# A nanobody against the toxin RelE, edit by edit

The starting design was a 115-residue nanobody set against the addiction module toxin RelE, with all three of its CDR loops at the interface.

Target sequence: MTPRTQEKLRYAVAILETVQPIPTKFVKKLTNTDFYELRVSVDNEVRVILFAADNENINLASSVVLLNGFVKKSTKDYDKEITKAINILRRLL

Starting design: QLQLVESGGGLVQAGGSMRLSCAASRNSNVRIMGWHRQAPGKQRELVAKILGTAIDYADSVKGRFTISRDNTKNTVYLQMNSLKVEDTAVYYCAALVVRDRRIYWGQGTQVTVSS

Co-folded model of the target and the binder:
Amino acid sequence: MTPRTQEKLRYAVAILETVQPIPTKFVKKLTNTDFYELRVSVDNEVRVILFAADNENINLASSVVLLNGFVKKSTKDYDKEITKAINILRRLL
Amino acid sequence: QLQLVESGGGLVQAGGSMRLSCAASRNSNVRIMGWHRQAPGKQRELVAKILGTAIDYADSVKGRFTISRDNTKNTVYLQMNSLKVEDTAVYYCAALVVRDRRIYWGQGTQVTVSS
């Protein structure tokens, strides 16, 4: 991960931690899943899968888990990455 | 502080059914909860868990056990059907509270399956 992408990730995480409601520019619901996506980078389409741990609505949750990051190349990437996200959650308990 | 209160354990004949309950003491919307068990002389093992809407079972219980959650929330159930002697164990309720970075455990309830 490049230093530029790391800086954008830190900025996006800061928005998650400080801004209410979270702007849809940064966070979008992944329909028909338990997850949201965090949009990290426009240049490389970097995304992070999020799980709102204590409320289904991320704007009401006090805890959000950052799971897997990936570079989006097509919408088919989401099926694979959602499966990875579920597997990460499975290791937590 | 989260407290987990288990109920429903006891003695049952092989082939029988039993339902375990686990109530969480606080109105936290805990979305990651499950059941583990520990048989005599064995390590504690996962039985079933709920991760948001995803459900996961140990291979040994698939098709026989069902985990579910009450719509009013913070109560999780384990319906155990077609019980076998090898299901005999202490069953523990568990909840992961991400804000606390901690897994909370109940005290356990004994399930004994007799032949």

Every structure and effect on binding described here was computed, with nothing measured in a laboratory. Numbering runs sequentially along each chain and follows no antibody scheme.

In CDR1, R31 made a salt bridge with target D34 and lay along the stretch from target F51 to E56. CDR2 faced the target's C-terminal helix, where binder K49 hydrogen-bonded to the backbone and binder D56 paired with target R90. In CDR3, L96 and I103 met target L92 and L93 respectively, while the backbone of R99 hydrogen-bonded to target S63. Each round edited the best design so far, called the parent.

## The F51 patch and the target's C-terminal helix

Round 1 combined N29->L and I32->Y in CDR1. N29 had only brushed target A53, D54 and N55, while I32 rested against target F51 and L93. The variant was predicted to bind less strongly than the parent. It could not be placed reliably on the target. Tyrosine may have been too large for that hydrophobic patch, but the two edits were not separated.

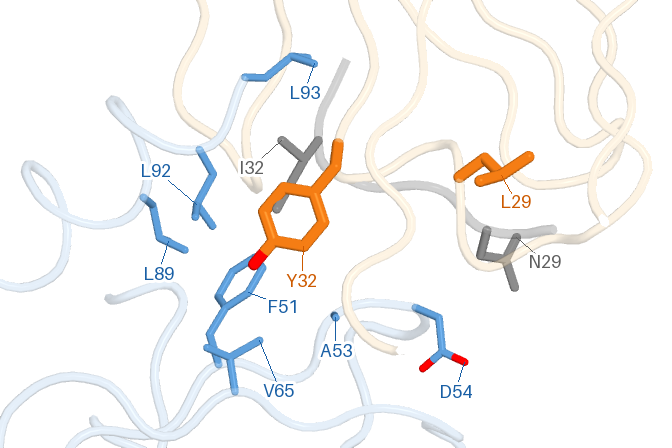
I32->Y and N29->L near target F51, A53, D54 and L93, with old side chains gray, new ones orange and target residues blue. The close-ups each come from a single predicted structure, whose polar contacts are dashed; the text follows the consensus of the predictions, so the two can differ.

Round 2 made A54->L in CDR2, where alanine had grazed target D34. With this edit, the binder was predicted to bind far more tightly, and it became the parent. Leucine reached target I86 and R90, probably burying helix surface that a methyl group could not. Nearby, binder K49 and L51 gave up packing against target R90 and gained contacts with target L92, while binder V98 picked up target I15.

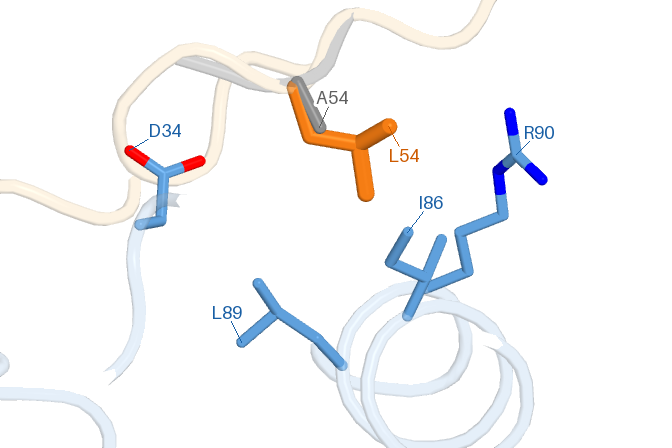
A54->L beside target D34, I86, L89 and R90, with the old binder laid onto the new pose.

## The target's acidic loops

Round 3 paired R31->G with A94->G. Besides its salt bridge to target D34, R31 had lain against target F51 and A53 through E56, hydrogen-bonding to the backbones of target A52 and A53. A94, in CDR3, had scarcely reached target L93. The pair made for a far worse predicted binder, with no dependable placement. Losing the arginine side chain was the likelier cause, although either glycine could also have loosened its loop.

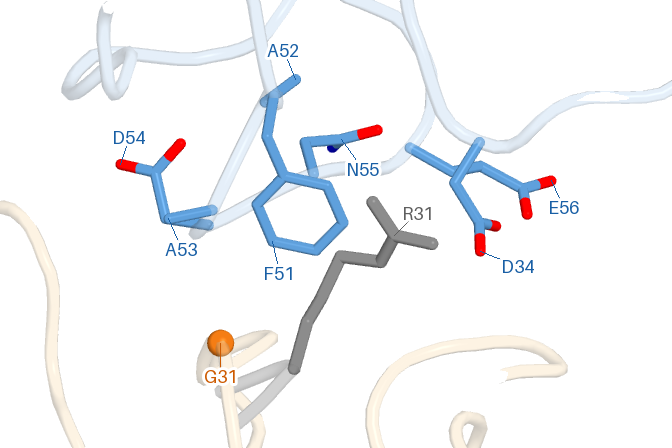
R31->G near target D34 and F51 through E56, with the variant laid onto the parent's pose.

Round 4 changed the same arginine alone, with R31->Y. This variant was modelled as a far weaker binder than the parent, and its position on the target was uncertain. Bulk apparently could not replace a flexible, positively charged side chain among target D34, D54 and E56.

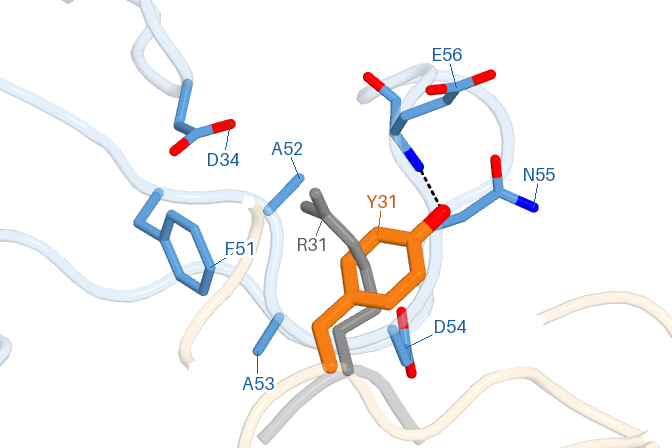
R31->Y among target D34, F51, D54 and E56.

Round 5 combined R31->A with T53->A in CDR2. Both old residues had engaged target D34, the threonine through packing and through side-chain and backbone hydrogen bonds. The predicted grip was far looser than before. No convincing complex emerged, plausibly because target D34 had lost both partner side chains at once.

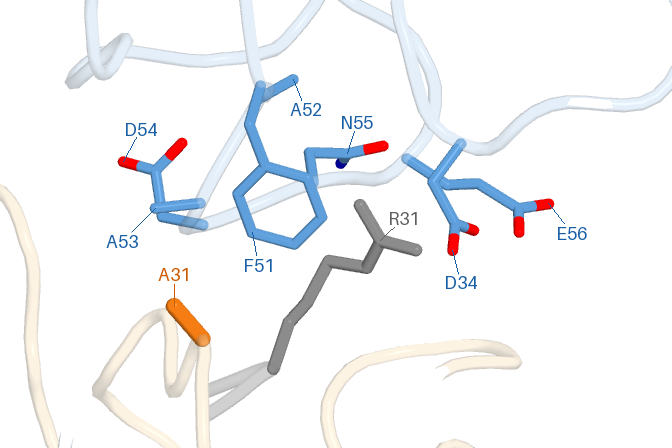
R31->A near target D34, F51 and E56, with the variant superposed on the parent's pose.

## Around target R90, D34 and S63

Round 6 made D56->E and R101->A. D56 had formed the salt bridge with target R90, and R101 in CDR3 had leaned on target I15. Judged against the parent, the computed hold was looser. Glutamate hardly touched target R90, alanine only skimmed target L9, and binder L51 and L54 lost target L92 and R90 respectively. Glutamate's extra methylene may have spoiled the ion pair's geometry, though the arginine's loss could also have mattered.

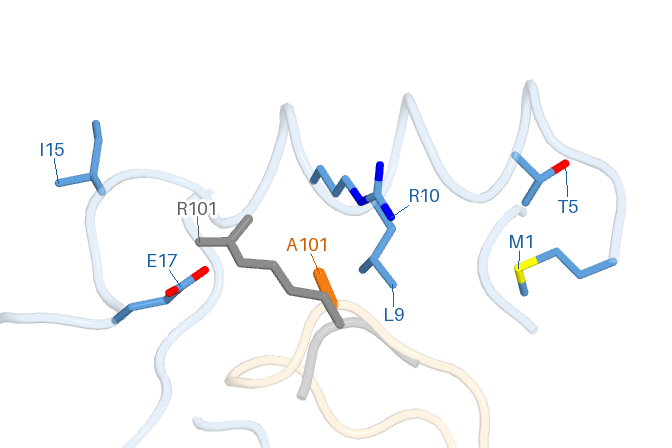
R101->A with target L9, R10, I15 and E17.

Round 7 brought R31->K at the acidic loops together with V98->I, where valine had contacted target I15, A53, S63 and V65. The variant was expected to bind less strongly than the parent. Lysine kept the hydrogen bonds to the target backbone but paired with target E56 instead of D34. Isoleucine lost target I15, and binder L54 lost target R90. Positive charge seemed to preserve only part of arginine's role, with the share due to V98->I unresolved.

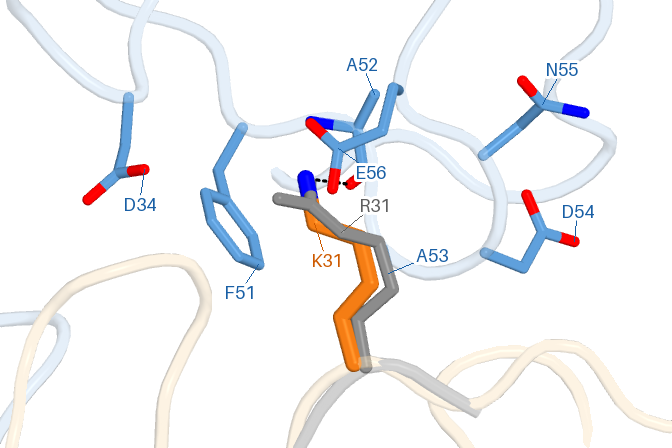
R31->K with target D34, A52, A53 and E56.

Round 8 tried L54->D and I103->M. L54 had covered target I86 and R90, and I103 had sat against target L93. With these edits, the binder was predicted to bind far less tightly, and no trustworthy arrangement was found. A carboxylate probably suited the helix's nonpolar surface poorly, even with target R90 nearby, but methionine's effect was not isolated.

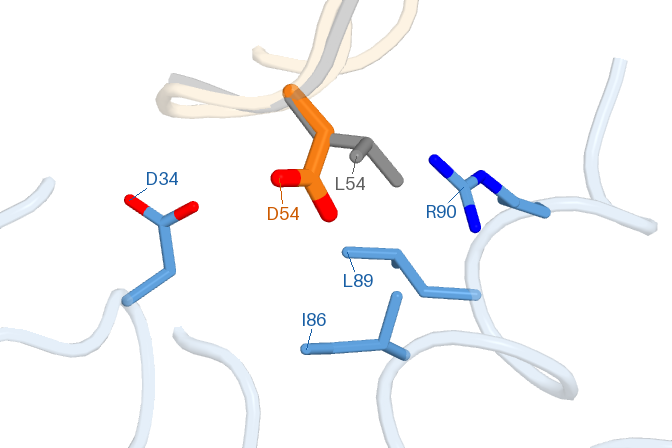
L54->D near target I86, L89 and R90, with the variant laid onto the parent's pose.

Round 9 combined L51->I with V98->N. L51 had touched target L89 and L92, while V98 lay against target I15, A53, S63 and V65. The edits made for a better predicted binder, and both were carried forward. Isoleucine now spanned target F51 and L89, and asparagine kept target A53 and V65 while hydrogen-bonding to target S63. Binder I32 gained target L92, binder L54 shifted from target I86 to L89, and CDR3 let go of target I15. A closer hydrophobic fit, the new hydrogen bond or both could explain the gain.

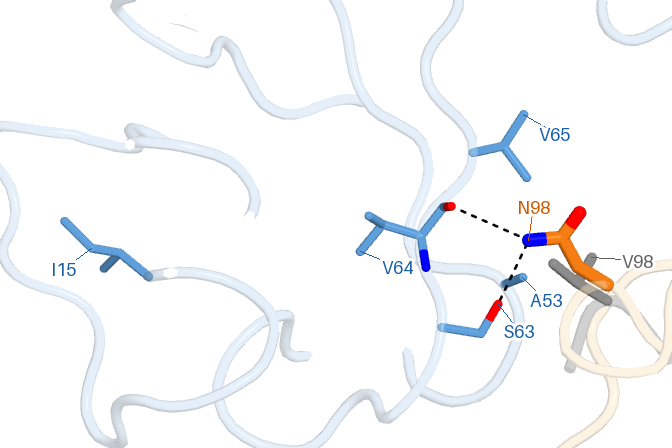
V98->N beside target A53, S63, V64 and V65.

## CDR1 and CDR2 along target F51 to E56

Round 10 made R31->I, replacing an arginine that still bridged to target D34 and ran along target F51 to E56. The variant was modelled as a far weaker binder than the parent and had no well-defined placement. A short, branched hydrocarbon presumably could supply neither the charge nor the side-chain hydrogen bonding.

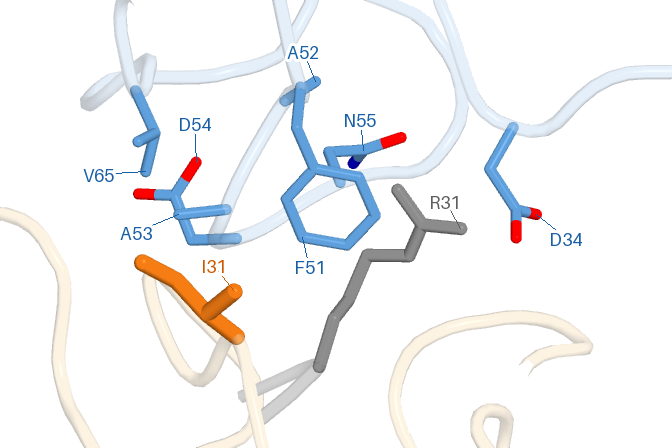
R31->I near target D34, F51 and D54, with the variant superposed on the parent's pose.

Round 11 tested N29->I. In this parent, N29 touched target D54 and hydrogen-bonded to its backbone. The predicted grip was about the same as before, so the parent stayed. Isoleucine only grazed target A53 and D54, suggesting that the lost hydrogen bond had been worth little, as is common where water competes.

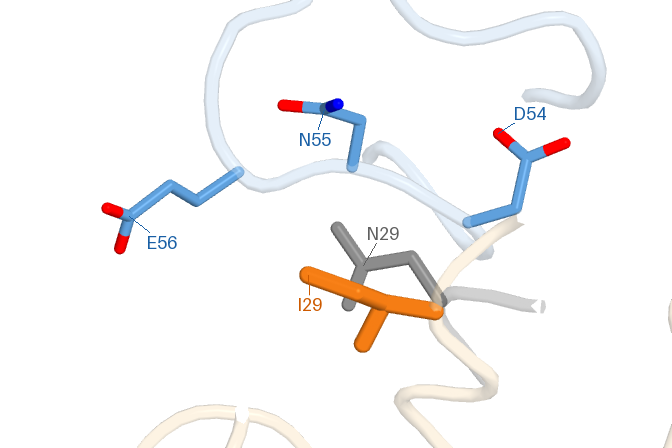
N29->I beside target D54, N55 and E56.

Round 12 paired I51->V with G52->I. I51 had rested on target F51 and L89, and G52 had made only glancing contact with target D34 and F51. Against the parent, the computed hold was far looser, and the binding geometry was unresolved. Replacing glycine may have crowded the interface or strained CDR2, while valine offered less packing surface.

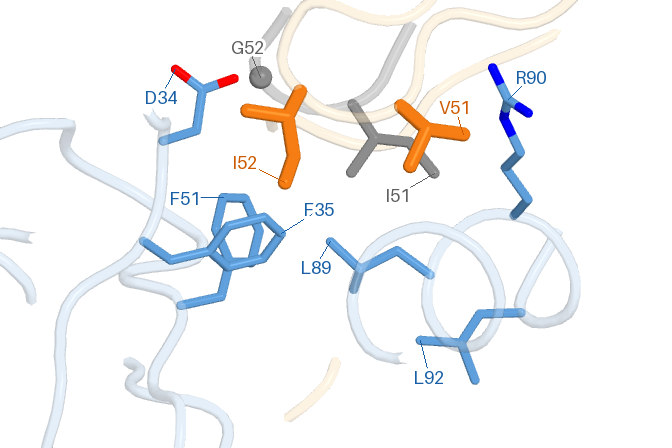
I51->V and G52->I near target D34, F35, F51 and L89.

## The target's terminal leucine and the loop at A53

Round 13 made V30->S and I103->T. V30 had brushed target A53, and I103 had pressed against target L93. The variant was predicted to bind more strongly and became the parent. Serine still only brushed target A53, and threonine scarcely reached target L93, so the contacts did not explain the gain or show which edit produced it.

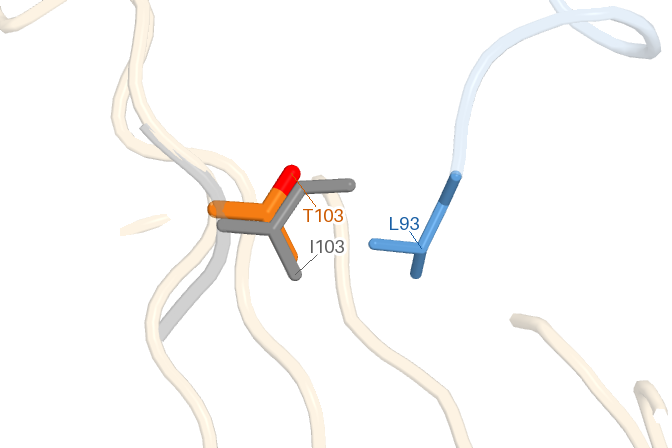
I103->T next to target L93.

Round 14 applied R31->Y to this parent, whose arginine retained its contacts with target D34 and F51 through E56. With tyrosine, the binder was expected to bind far less tightly. The residue kept target F51 and A53 but lost the salt bridge, the hydrogen bond to target A52 and contact with target D54 through E56. Binder N98 and R99 also lost hydrogen bonds to target V64 and S63, suggesting that arginine helped to seat CDR3 as well.

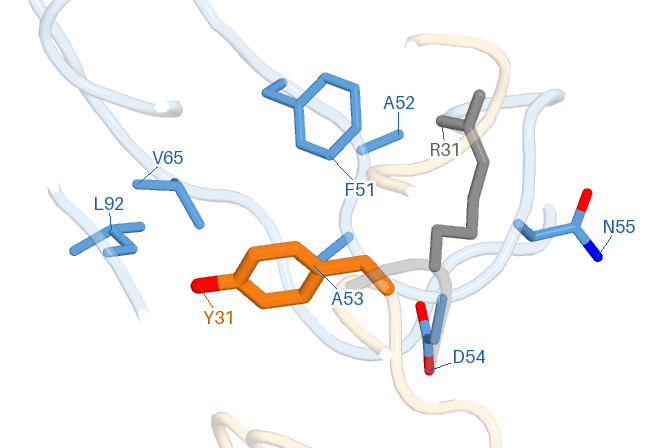
R31->Y with target F51, A52, A53, D54 and V65.

Round 15 made T103->F, where threonine had been at the edge of contact with target L93. This made for a worse predicted binder. The ring settled against target L93 and binder L96 gained target L92, but binder A94 lost its packing against target L93. The larger side chain may have displaced that leucine from a more favorable seat.

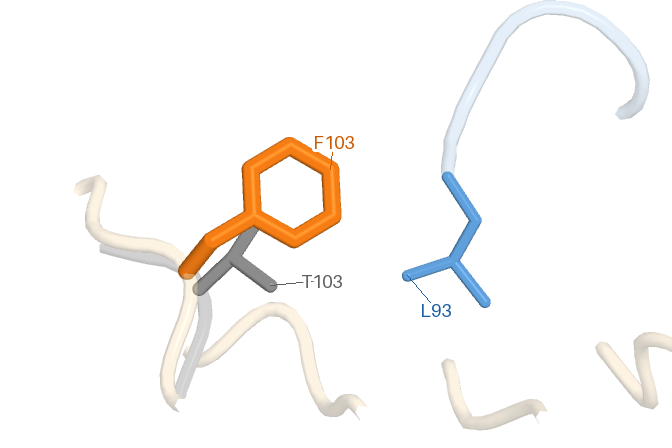
T103->F next to target L93.

## CDR2 between target R90 and D34

Round 16 combined I51->Y with D56->Q. I51 had contacted target F51 and L89, and D56 had paired with target R90. The variant was modelled as a far weaker binder than the parent. Tyrosine left target F51 to lie along target I86, L89 and R90, hydrogen-bonding to the last, while glutamine touched target R90 without a salt bridge. Binder K49 and L54 rearranged their helix contacts, and binder I32 lost target L92. The new contacts probably failed to repay the lost ion pair and disturbed packing.

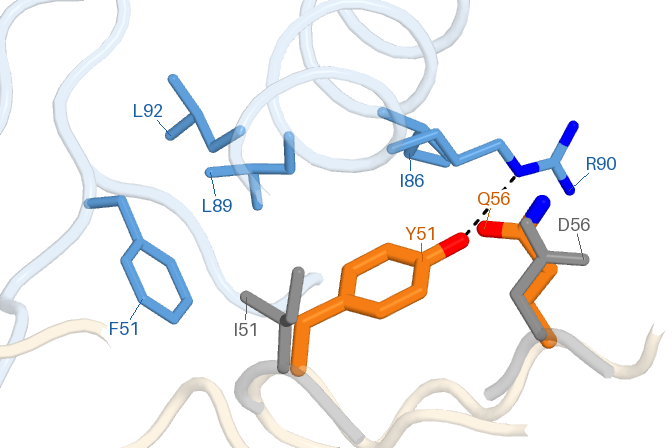
I51->Y and D56->Q with target F51, I86, L89, R90 and L92.

Round 17 tested T53->N, where threonine had hydrogen-bonded to target D34 through both side chain and backbone. The predicted grip was essentially no tighter or looser, and the parent was kept. Asparagine preserved the packing and the backbone bond, so the hydroxyl's bond appeared dispensable.

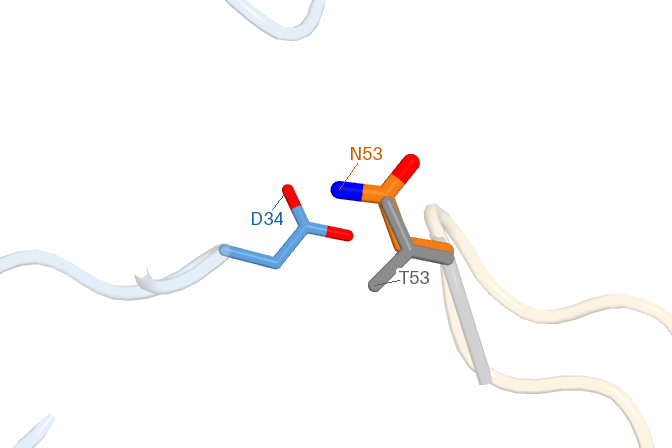
T53->N beside target D34.

## The whole interface

The best design came from round 13. It carried V30->S, L51->I, A54->L, V98->N and I103->T, and was predicted to bind far better than the start, with a confidently modelled interface.

Final design: QLQLVESGGGLVQAGGSMRLSCAASRNSNSRIMGWHRQAPGKQRELVAKIIGTLIDYADSVKGRFTISRDNTKNTVYLQMNSLKVEDTAVYYCAALVNRDRRTYWGQGTQVTVSS

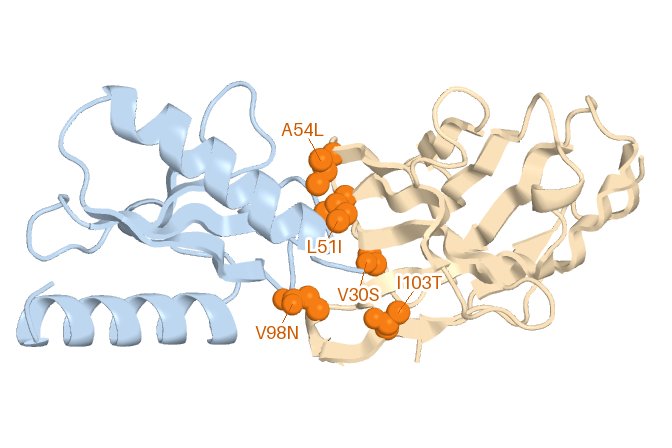
The final complex, with the target pale blue, the binder pale orange and side chains that differ from the start as orange spheres.

The predictions favored arginine at binder position 31, where one residue paired with target D34, hydrogen-bonded to the target backbone and covered the adjoining loop. Every variant that replaced it fared worse, including the one with lysine. Against the target's helix they favored leucine at binder position 54, the only gain traced to a single edit, and aspartate at 56 opposite target R90, though that position was changed only in pairs.

Elsewhere on the binder, paired edits pointed to isoleucines at 32 and 51 around target F51, glycine at 52, and asparagine at 98 to hydrogen-bond with target S63 and V64. A small residue such as threonine suited position 103, while positions 29 and 53 each tolerated the one substitution tested alone. The predictions argued against removing either salt bridge, putting a negative charge at binder position 54, or placing aromatic rings at binder positions 32, 51 and 103.